Client: The target is a DUF6950 family protein from Luteolibacter rhizosphaerae, possibly just one domain of it: MNRSELLAAYLAEVWGRPYRIGQWDCILFIAEWADRLMAHETDGDRQPDFAGQLRGAYTTEREGIAIFTARTGLNAAIATGLTIHDWQLIPIRSRDIPVPDAQTPCLAPGDIILTDLHHPGIWDGAAIVAQPAKSSGLLRLHPRHALLSLRAPHQ

The starting design is a 75-residue minibinder: SLEDLGYTPFIQKDPNGNPYAIIVLQGDINPKIYIKIKDGKAEIYAAKSLSEEVVQEAIELAREIDPDAEITVTR

Structure prediction before any mutation:
């Protein structure tokens, strides 16, 4: 099963889950995906539980984002314990510098996308899928919102 | 180091483990420095707002990866 097929199965499973801060929200949507992707890419040798560590651990979206960022970490000091630090960071846009042509595709199915909308999403091949606050379900966002991709290594 | 100045470098490697780029962030996801490493050259793209000290630390980081690189800085 490739990443695109794994993502399709994940989205089908979680489609329609009701939004509830700390139980199912924009961060837990990403965290459950990261858990499955890491287990898949390591043939089960690594089975992280980012979602389990986050569930019930916060009462605001800002708090959840801070915890998630601390654990999966664009900040190198924070990403250490979960080996997410060997993920590729792929810049898509910057407000301050030109981003030269990448040698890899900047968006691939299963990438975790950091956006200018204050919540992350997952690239499904055509749109950024996200679970924003108070939405009755997953939403598909235009790729123009993408700033940075996080791509798990192929092991 | 860049870390001492509050900037976080992320080194990007190809499938063979060879560095080809460095992305430097400061507290958010918007890149402040991008270093393209290819063919004995290090092309540094740095935000105009950065101090000369930060840019010099980026140059030193590029030198750690390829001591002989021809360095260019665009601001």
């Amino acid at each position: 099963m490739n990443r695109s097929e794994l993502l399709a199965a994940y989205l089908a499973e979680v489609w329609g889950r009701p939004y509830r801060i700390g139980q199912w929200d924009c961060i837990l949507f990403i965290a459950e995906w990261a858990d499955r992707l890491m287990a898949h890419e390591t043939d089960g040798d690594r089975q992280p539980d980012f979602a389990g560590q986050l569930r019930g651990a916060y009462t605001t979206e800002r708090e959840g984002i801070a915890i998630f960022t601390a654990r999966t970490g664009l900040n190198a000091a924070i990403a250490t314990g979960l080996t997410i630090h060997d993920w590729q960071l792929i810049p898509i846009r910057s407000r301050d510098i030109p981003v030269p042509d990448a040698q890899t595709p900047c968006l691939a199915p299963g990438d975790i996308i950091l956006t200018d909308l204050h919540h992350p999403g997952i690239w499904d091949g055509a749109a950024i899928v996200a679970q924003p606050a108070k939405s009755s379900g997953l939403l598909r966002l235009h790729p123009r919102h993408a700033l940075l991709s996080l791509r798990a290594p192929h092991q | 180091s860049l870390e001492d100045l509050g900037y976080t470098p992320f080194i990007q490697k190809d499938p063979n483990g060879n560095p080809y780029a460095i992305i430097v962030l400061q507290g958010d996801i918007n890149p402040k420095i991008y270093i393209k490493i290819k063919d004995g050259k290090a092309e540094i793209y740095a935000a105009k707002s950065l101090s000369e000290e930060v840019v010099q630390e980026a140059i030193e980081l590029a030198r750690e990866i390829d001591p002989d690189a021809e360095i260019t800085v665009t601001r």

Where do they meet?

Consultant: Binder F10, Q12 and I23 lie against a target strand carrying L89 and P91. The binder loop from D28 to P31, with K32 just beyond, meets the target's S94, R95 and D96, while binder I29 reaches target L114, L147 and L148. Binder Y34 and Y45 rest on target prolines, including P100. All structures and outcomes here come from a prediction model, so they are presumably reasonable guesses, but none is a measurement.

Client: Each round is compared with the parent, the best design so far. What does A47→G do?

Consultant: The model finds it about as likely to bind. Binder A47, in a loop, rests against target D96, whereas glycine only grazes D96 and I97. The methyl group seems dispensable, but with no gain the parent stays.

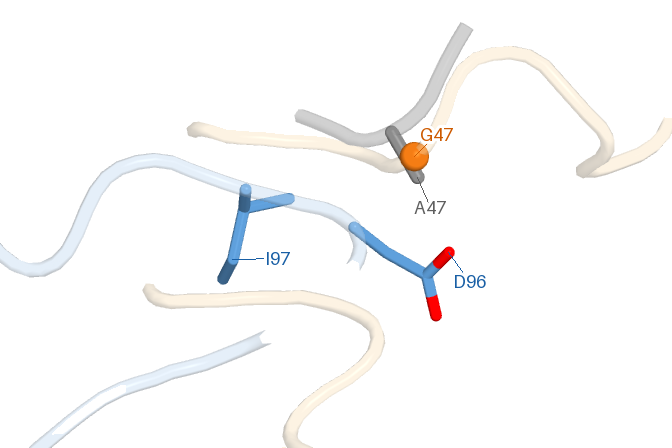
A47→G by target D96 and I97, with the old side chain in gray, the new in orange and target residues in blue. Here and below, any dashes link polar atoms that lie close in one sampled model; the text follows the consensus of the predictions, so the two can differ.

Client: And Q12→E, in the binder's first strand?

Consultant: That is less likely to bind, by the model. Glutamine sits against target L89 and hydrogen-bonds to its backbone, while glutamate hardly reaches Q88 or L89. An amide can donate a hydrogen bond and a carboxylate cannot, which may explain the loss.

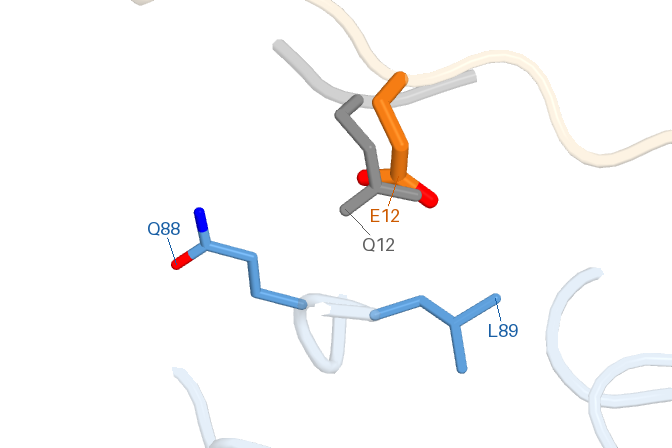
Q12→E beside target Q88 and L89.

Client: What about D28→P?

Consultant: Predicted binding becomes far less likely. Binder D28 forms a salt bridge with target R95, and with proline the model cannot place the binder reliably. Proline removes the charge and restricts the loop's backbone, and either could matter.

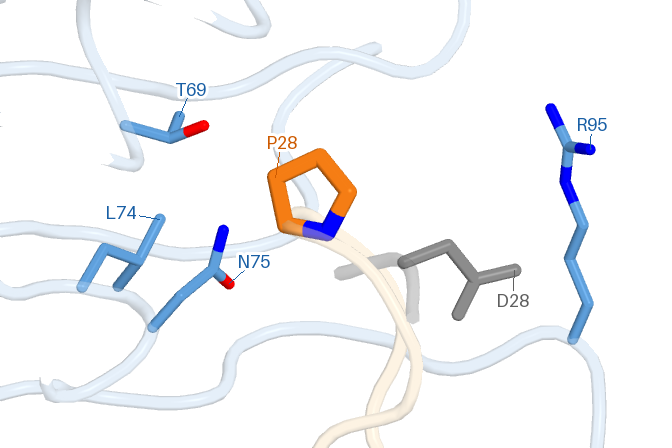
D28→P with target T69, L74, N75 and R95.

Client: How does K32→F fare?

Consultant: The modelled chance of binding is essentially unchanged. Lysine, in the third strand, pairs with target D96; phenylalanine only brushes D96 and I97. The binder shifts, losing contacts that include N30's hydrogen bond to target D96, but its L25 meets target L148, perhaps in compensation. The swap is not kept.

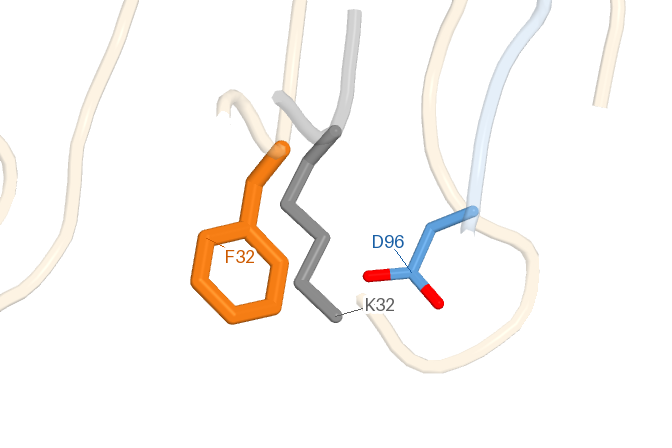
K32→F next to target D96.

Client: And A46→D, in the fourth strand?

Consultant: By the model, it is much less likely to bind. Alanine scarcely touches target I97, yet aspartate leaves no dependable pose. So small a contact doesn't explain that; the charge might disturb the binder's own fold.

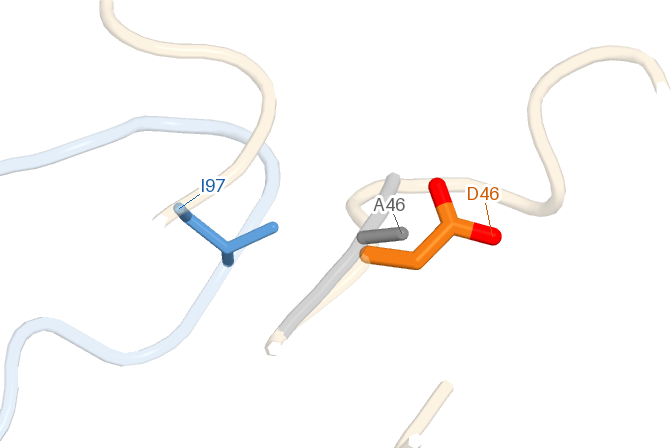
A46→D near target I97, with the variant laid onto the earlier design's pose.

Client: What happens with I29→V?

Consultant: This one is more likely to bind, by the model, and becomes the parent. Isoleucine touches target L114, L147 and L148; valine, a carbon shorter, keeps only L114. However, binder L25 and P31 now reach target L148, and binder Y45 reaches target I97. The smaller residue may let its neighbors settle closer.

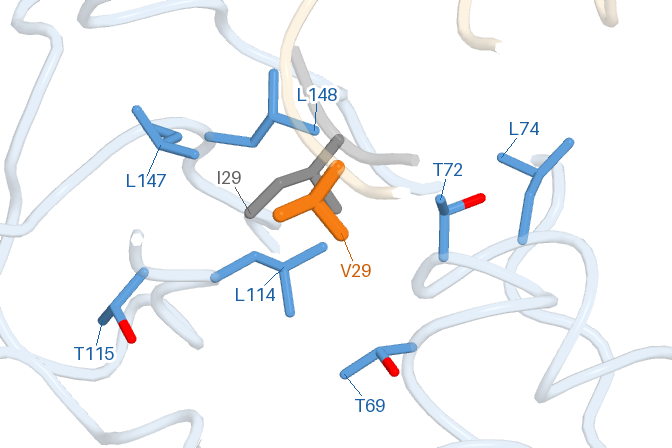
I29→V among target L114, T115, L147 and L148.

Client: Suppose K32→F is made on this parent?

Consultant: Here the model makes binding less likely. The salt bridge to target D96 goes again, the ring barely reaches target I97, and binder P31 loses target L148. A swap tolerated in one background can cost something in another, perhaps because L25's contact is already in place and offers no fresh compensation.

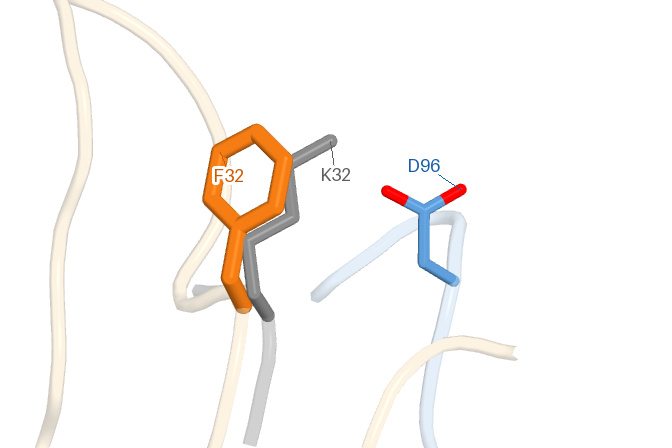
K32→F beside target D96.

Client: What does D28→W give?

Consultant: A design far less likely to bind, the model says. Tryptophan trades the salt bridge with target R95 for contacts with target I65, F68, T69 and L114. The binder moves, and its N30 loses hydrogen bonds to target S94 and R95. Both replacements at 28 remove the acid, suggesting that the charge pair helps position this loop.

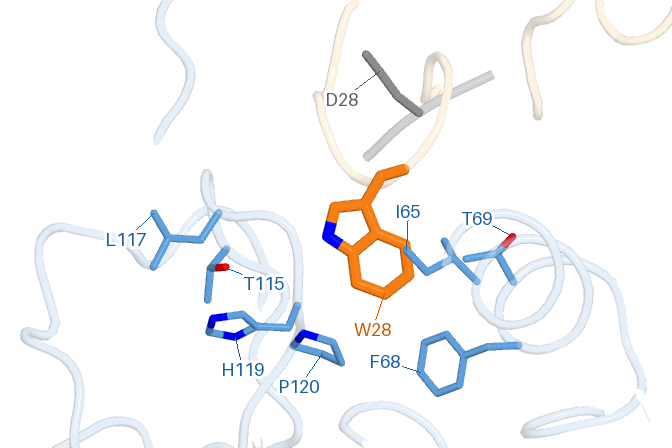
D28→W with target I65, F68 and T69.

Client: And V29→L?

Consultant: The predicted odds of binding fall. Leucine adds target N75 and L148 to valine's contact with L114, but binder P31 loses target L148 and binder Y45 loses target I97. Both contacts arrived with valine, which supports the idea that a larger residue here holds its neighbors off.

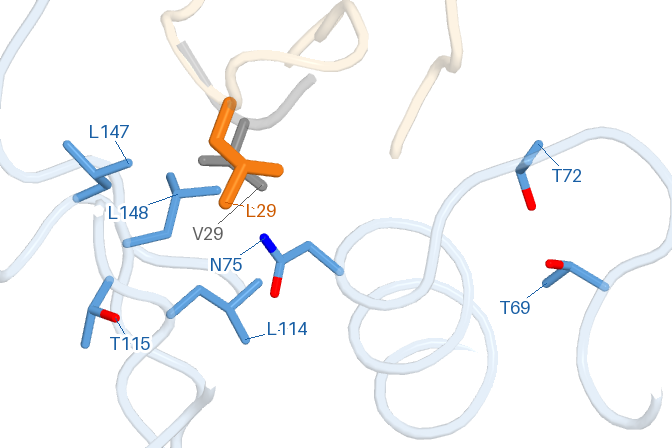
V29→L among target N75, L114, L147 and L148.

Client: What about P31→F, in the same loop?

Consultant: Binding is more likely, by the model, so this is the new parent, carrying I29→V / P31→F. Proline touches target S94 and L148. Phenylalanine keeps those and the backbone hydrogen bond to S94, and adds P91, R93, I97 and V99, apparently filling a largely nonpolar hollow. The pose shifts too: binder I23 and L25 lose contacts, while binder K13 and Y20 hydrogen-bond to target Q88 and L89 respectively.

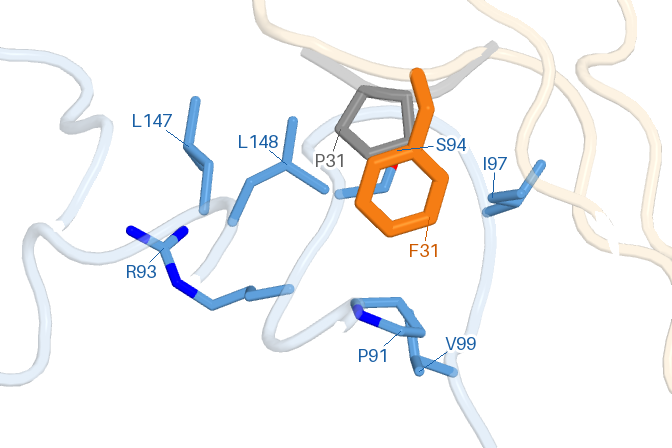
P31→F with target P91, R93, S94, I97, V99 and L148.

Client: How about I22→L, in the second strand?

Consultant: The model sees no real difference in the likelihood of binding, and the parent stands. Isoleucine lies on target L89, P91 and L148, and leucine keeps the first two. Either hydrophobic shape seems adequate here.

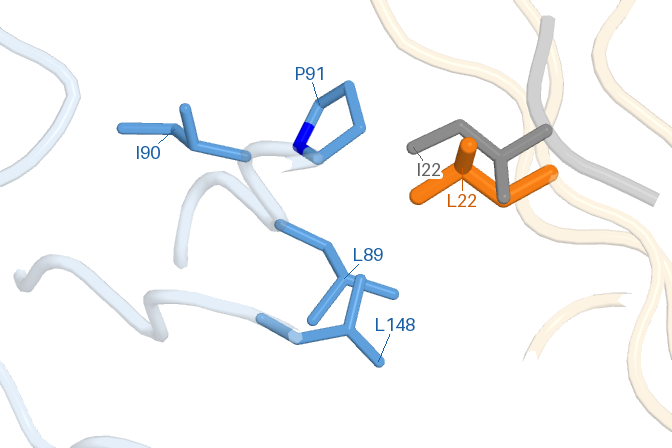
I22→L against target L89, P91 and L148.

Client: And F31→H?

Consultant: It is far less likely to bind, by the model. Phenylalanine's broad contact with target P91, I97, V99 and their neighbors gives way to no trustworthy pose. Histidine is smaller and more polar, probably a poor match for that greasy surface.

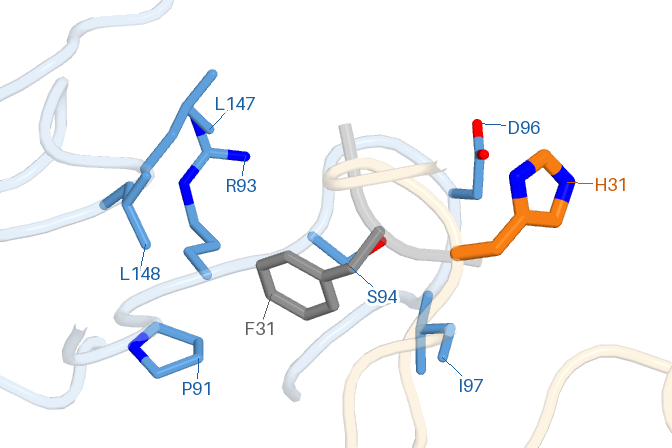
F31→H with target P91, R93, S94, I97 and L148.

Client: What does F31→W do?

Consultant: The predicted chance of binding drops sharply. Tryptophan keeps most of phenylalanine's contacts, exchanges target V99 for P100, and adds hydrogen bonds to the backbone of target R93 and L147. But the binder shifts, and its K13 and Y20 lose their bonds to target Q88 and L89. The larger ring may fit only at the expense of that strand.

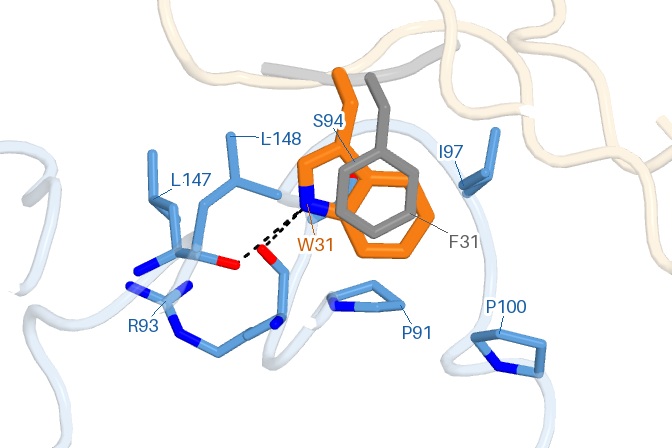
F31→W among target P91, R93, I97, P100, L147 and L148.

Client: And K32→Y?

Consultant: The model rates it less likely to bind. Tyrosine abandons lysine's partner, target D96, for target P91, R93, S94, L147 and L148, with hydrogen bonds to the target's backbone. That is much of the site binder F31 occupies in the parent. The pose moves and binder N30 loses side-chain bonds to target S94 and R95, so the new contacts seem to come at the loop's expense.

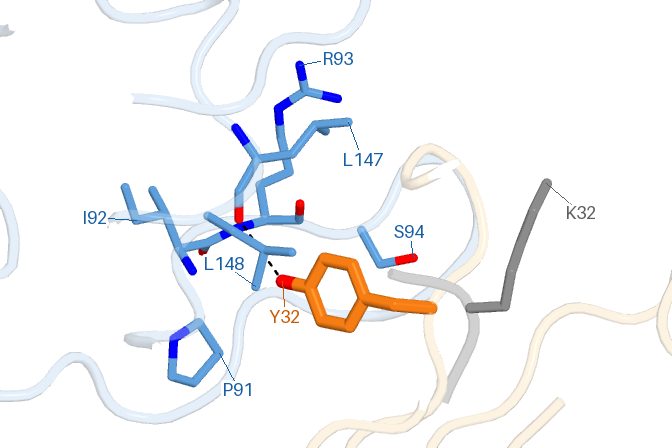
K32→Y with target P91, I92, R93, S94, L147 and L148, the old binder laid onto the new pose.

Client: What comes of A47→Y?

Consultant: Binding is much less likely in the prediction. Tyrosine touches target D96 just as alanine does, and binder I23 regains target L89 and P91, but binder Y20 loses Q88, L89 and P91. The local contact doesn't explain this. Since glycine is tolerated in the starting design, bulk may be the trouble.

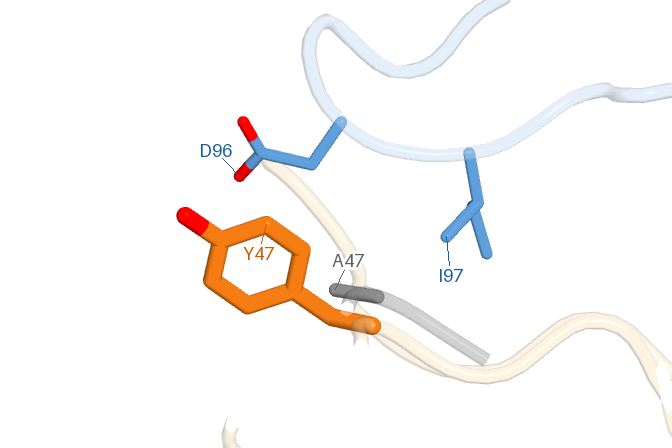
A47→Y near target D96 and I97.

Client: How does N30→D turn out?

Consultant: Far less likely to bind, according to the model. Asparagine hydrogen-bonds to target S94, D96 and the backbone of R95. Aspartate keeps two of those bonds and gains a salt bridge with R95, but puts a negative charge close to D96, and repulsion plausibly outweighs the gain. Elsewhere, binder K36 loses its salt bridge to target D101, and binder I22 loses target L148.

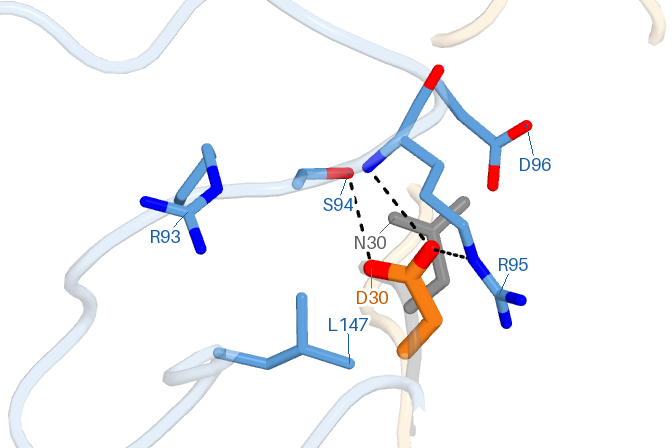
N30→D beside target S94, R95 and D96.

Client: And Y20→N, in the second strand?

Consultant: The modelled likelihood of binding goes down. Tyrosine lies on target P91 and hydrogen-bonds to Q88, Q103 and the backbone of L89. Asparagine, probably too short, makes no lasting contact. The binder shifts, and its I23 replaces I22 on target L89 and P91.

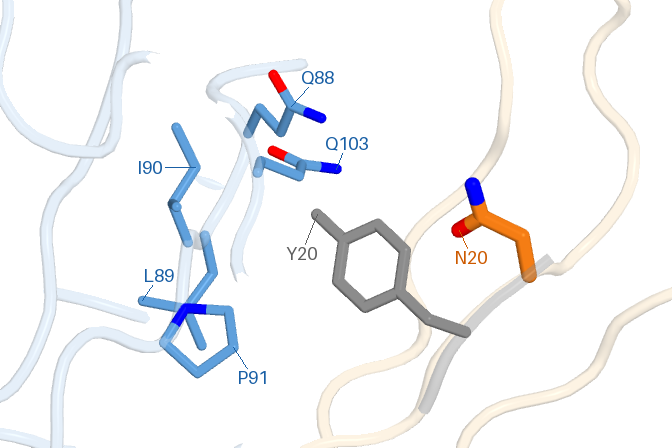
Y20→N with target Q88, L89, P91 and Q103.

Client: What about Y20→W?

Consultant: That is also less likely to bind, by the model. Tryptophan covers target L89 and P91 but makes none of tyrosine's hydrogen bonds, and binder K13 loses target Q88, though binder Q12 gains a bond to target W87. The position appears to need both a ring and a well-placed hydroxyl.

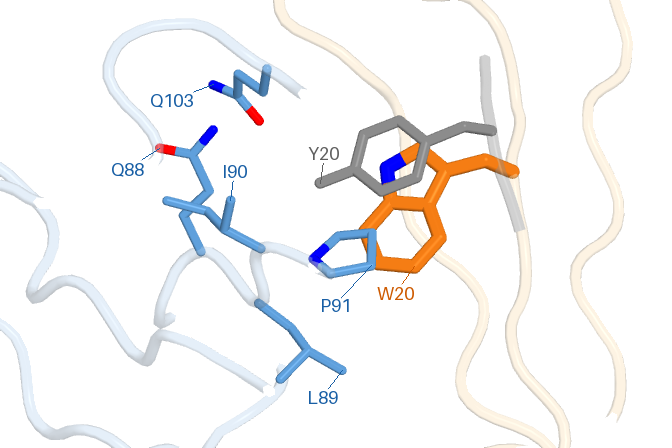
Y20→W with target Q88, L89, P91 and Q103.

Client: And Q12→F?

Consultant: The model makes this far less likely to bind. Phenylalanine still touches target L89 but cannot make glutamine's hydrogen bond to its backbone. The pose shifts, and binder K13 and Y20 both lose target Q88. Glutamate lacks that bond too, so it likely helps hold the binder on this strand.

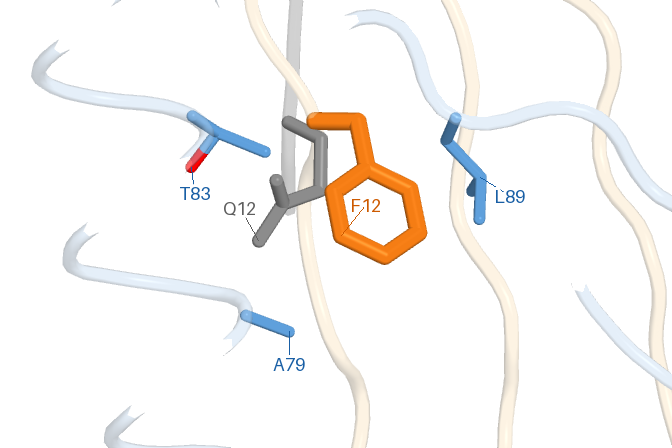
Q12→F with target A79, T83 and L89, the old binder laid onto the new pose.

Client: Which design is best overall?

Consultant: The one carrying I29→V / P31→F. By the model it is far more likely to bind than the start, and its interface is predicted with confidence: SLEDLGYTPFIQKDPNGNPYAIIVLQGDVNFKIYIKIKDGKAEIYAAKSLSEEVVQEAIELAREIDPDAEITVTR

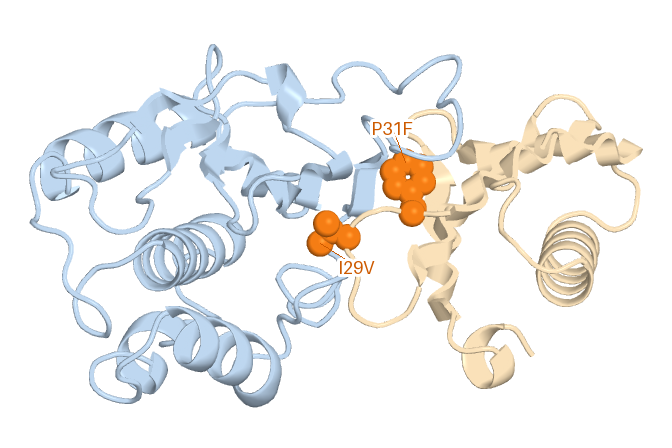
The whole final complex, with the target pale blue, the binder pale orange and the side chains that differ from the start as orange spheres.

Client: So what does this target want from a binder?

Consultant: The predictions favor phenylalanine at binder 31, against target P91, I97, V99 and L148, with compact valine at 29. Along target Q88 to P91, they favor hydrogen bonds from binder Q12, Y20 and the backbone of K13, plus isoleucine or leucine at 22. The target's S94 to D96 loop is best met by an acid at binder 28, a neutral amide at 30 and lysine at 32. Binder Y34 and Y45 cover the target's I97 to P100 stretch and K36 pairs with target D101, though no round varies those three.

The predictions disfavor histidine or tryptophan at binder 31, larger residues at 29, bulk at 47, and an acid at 12, 30 or 46. They also warn against judging a side chain by its own contacts alone, since several that touch more of the target do so while their neighbors lose hold.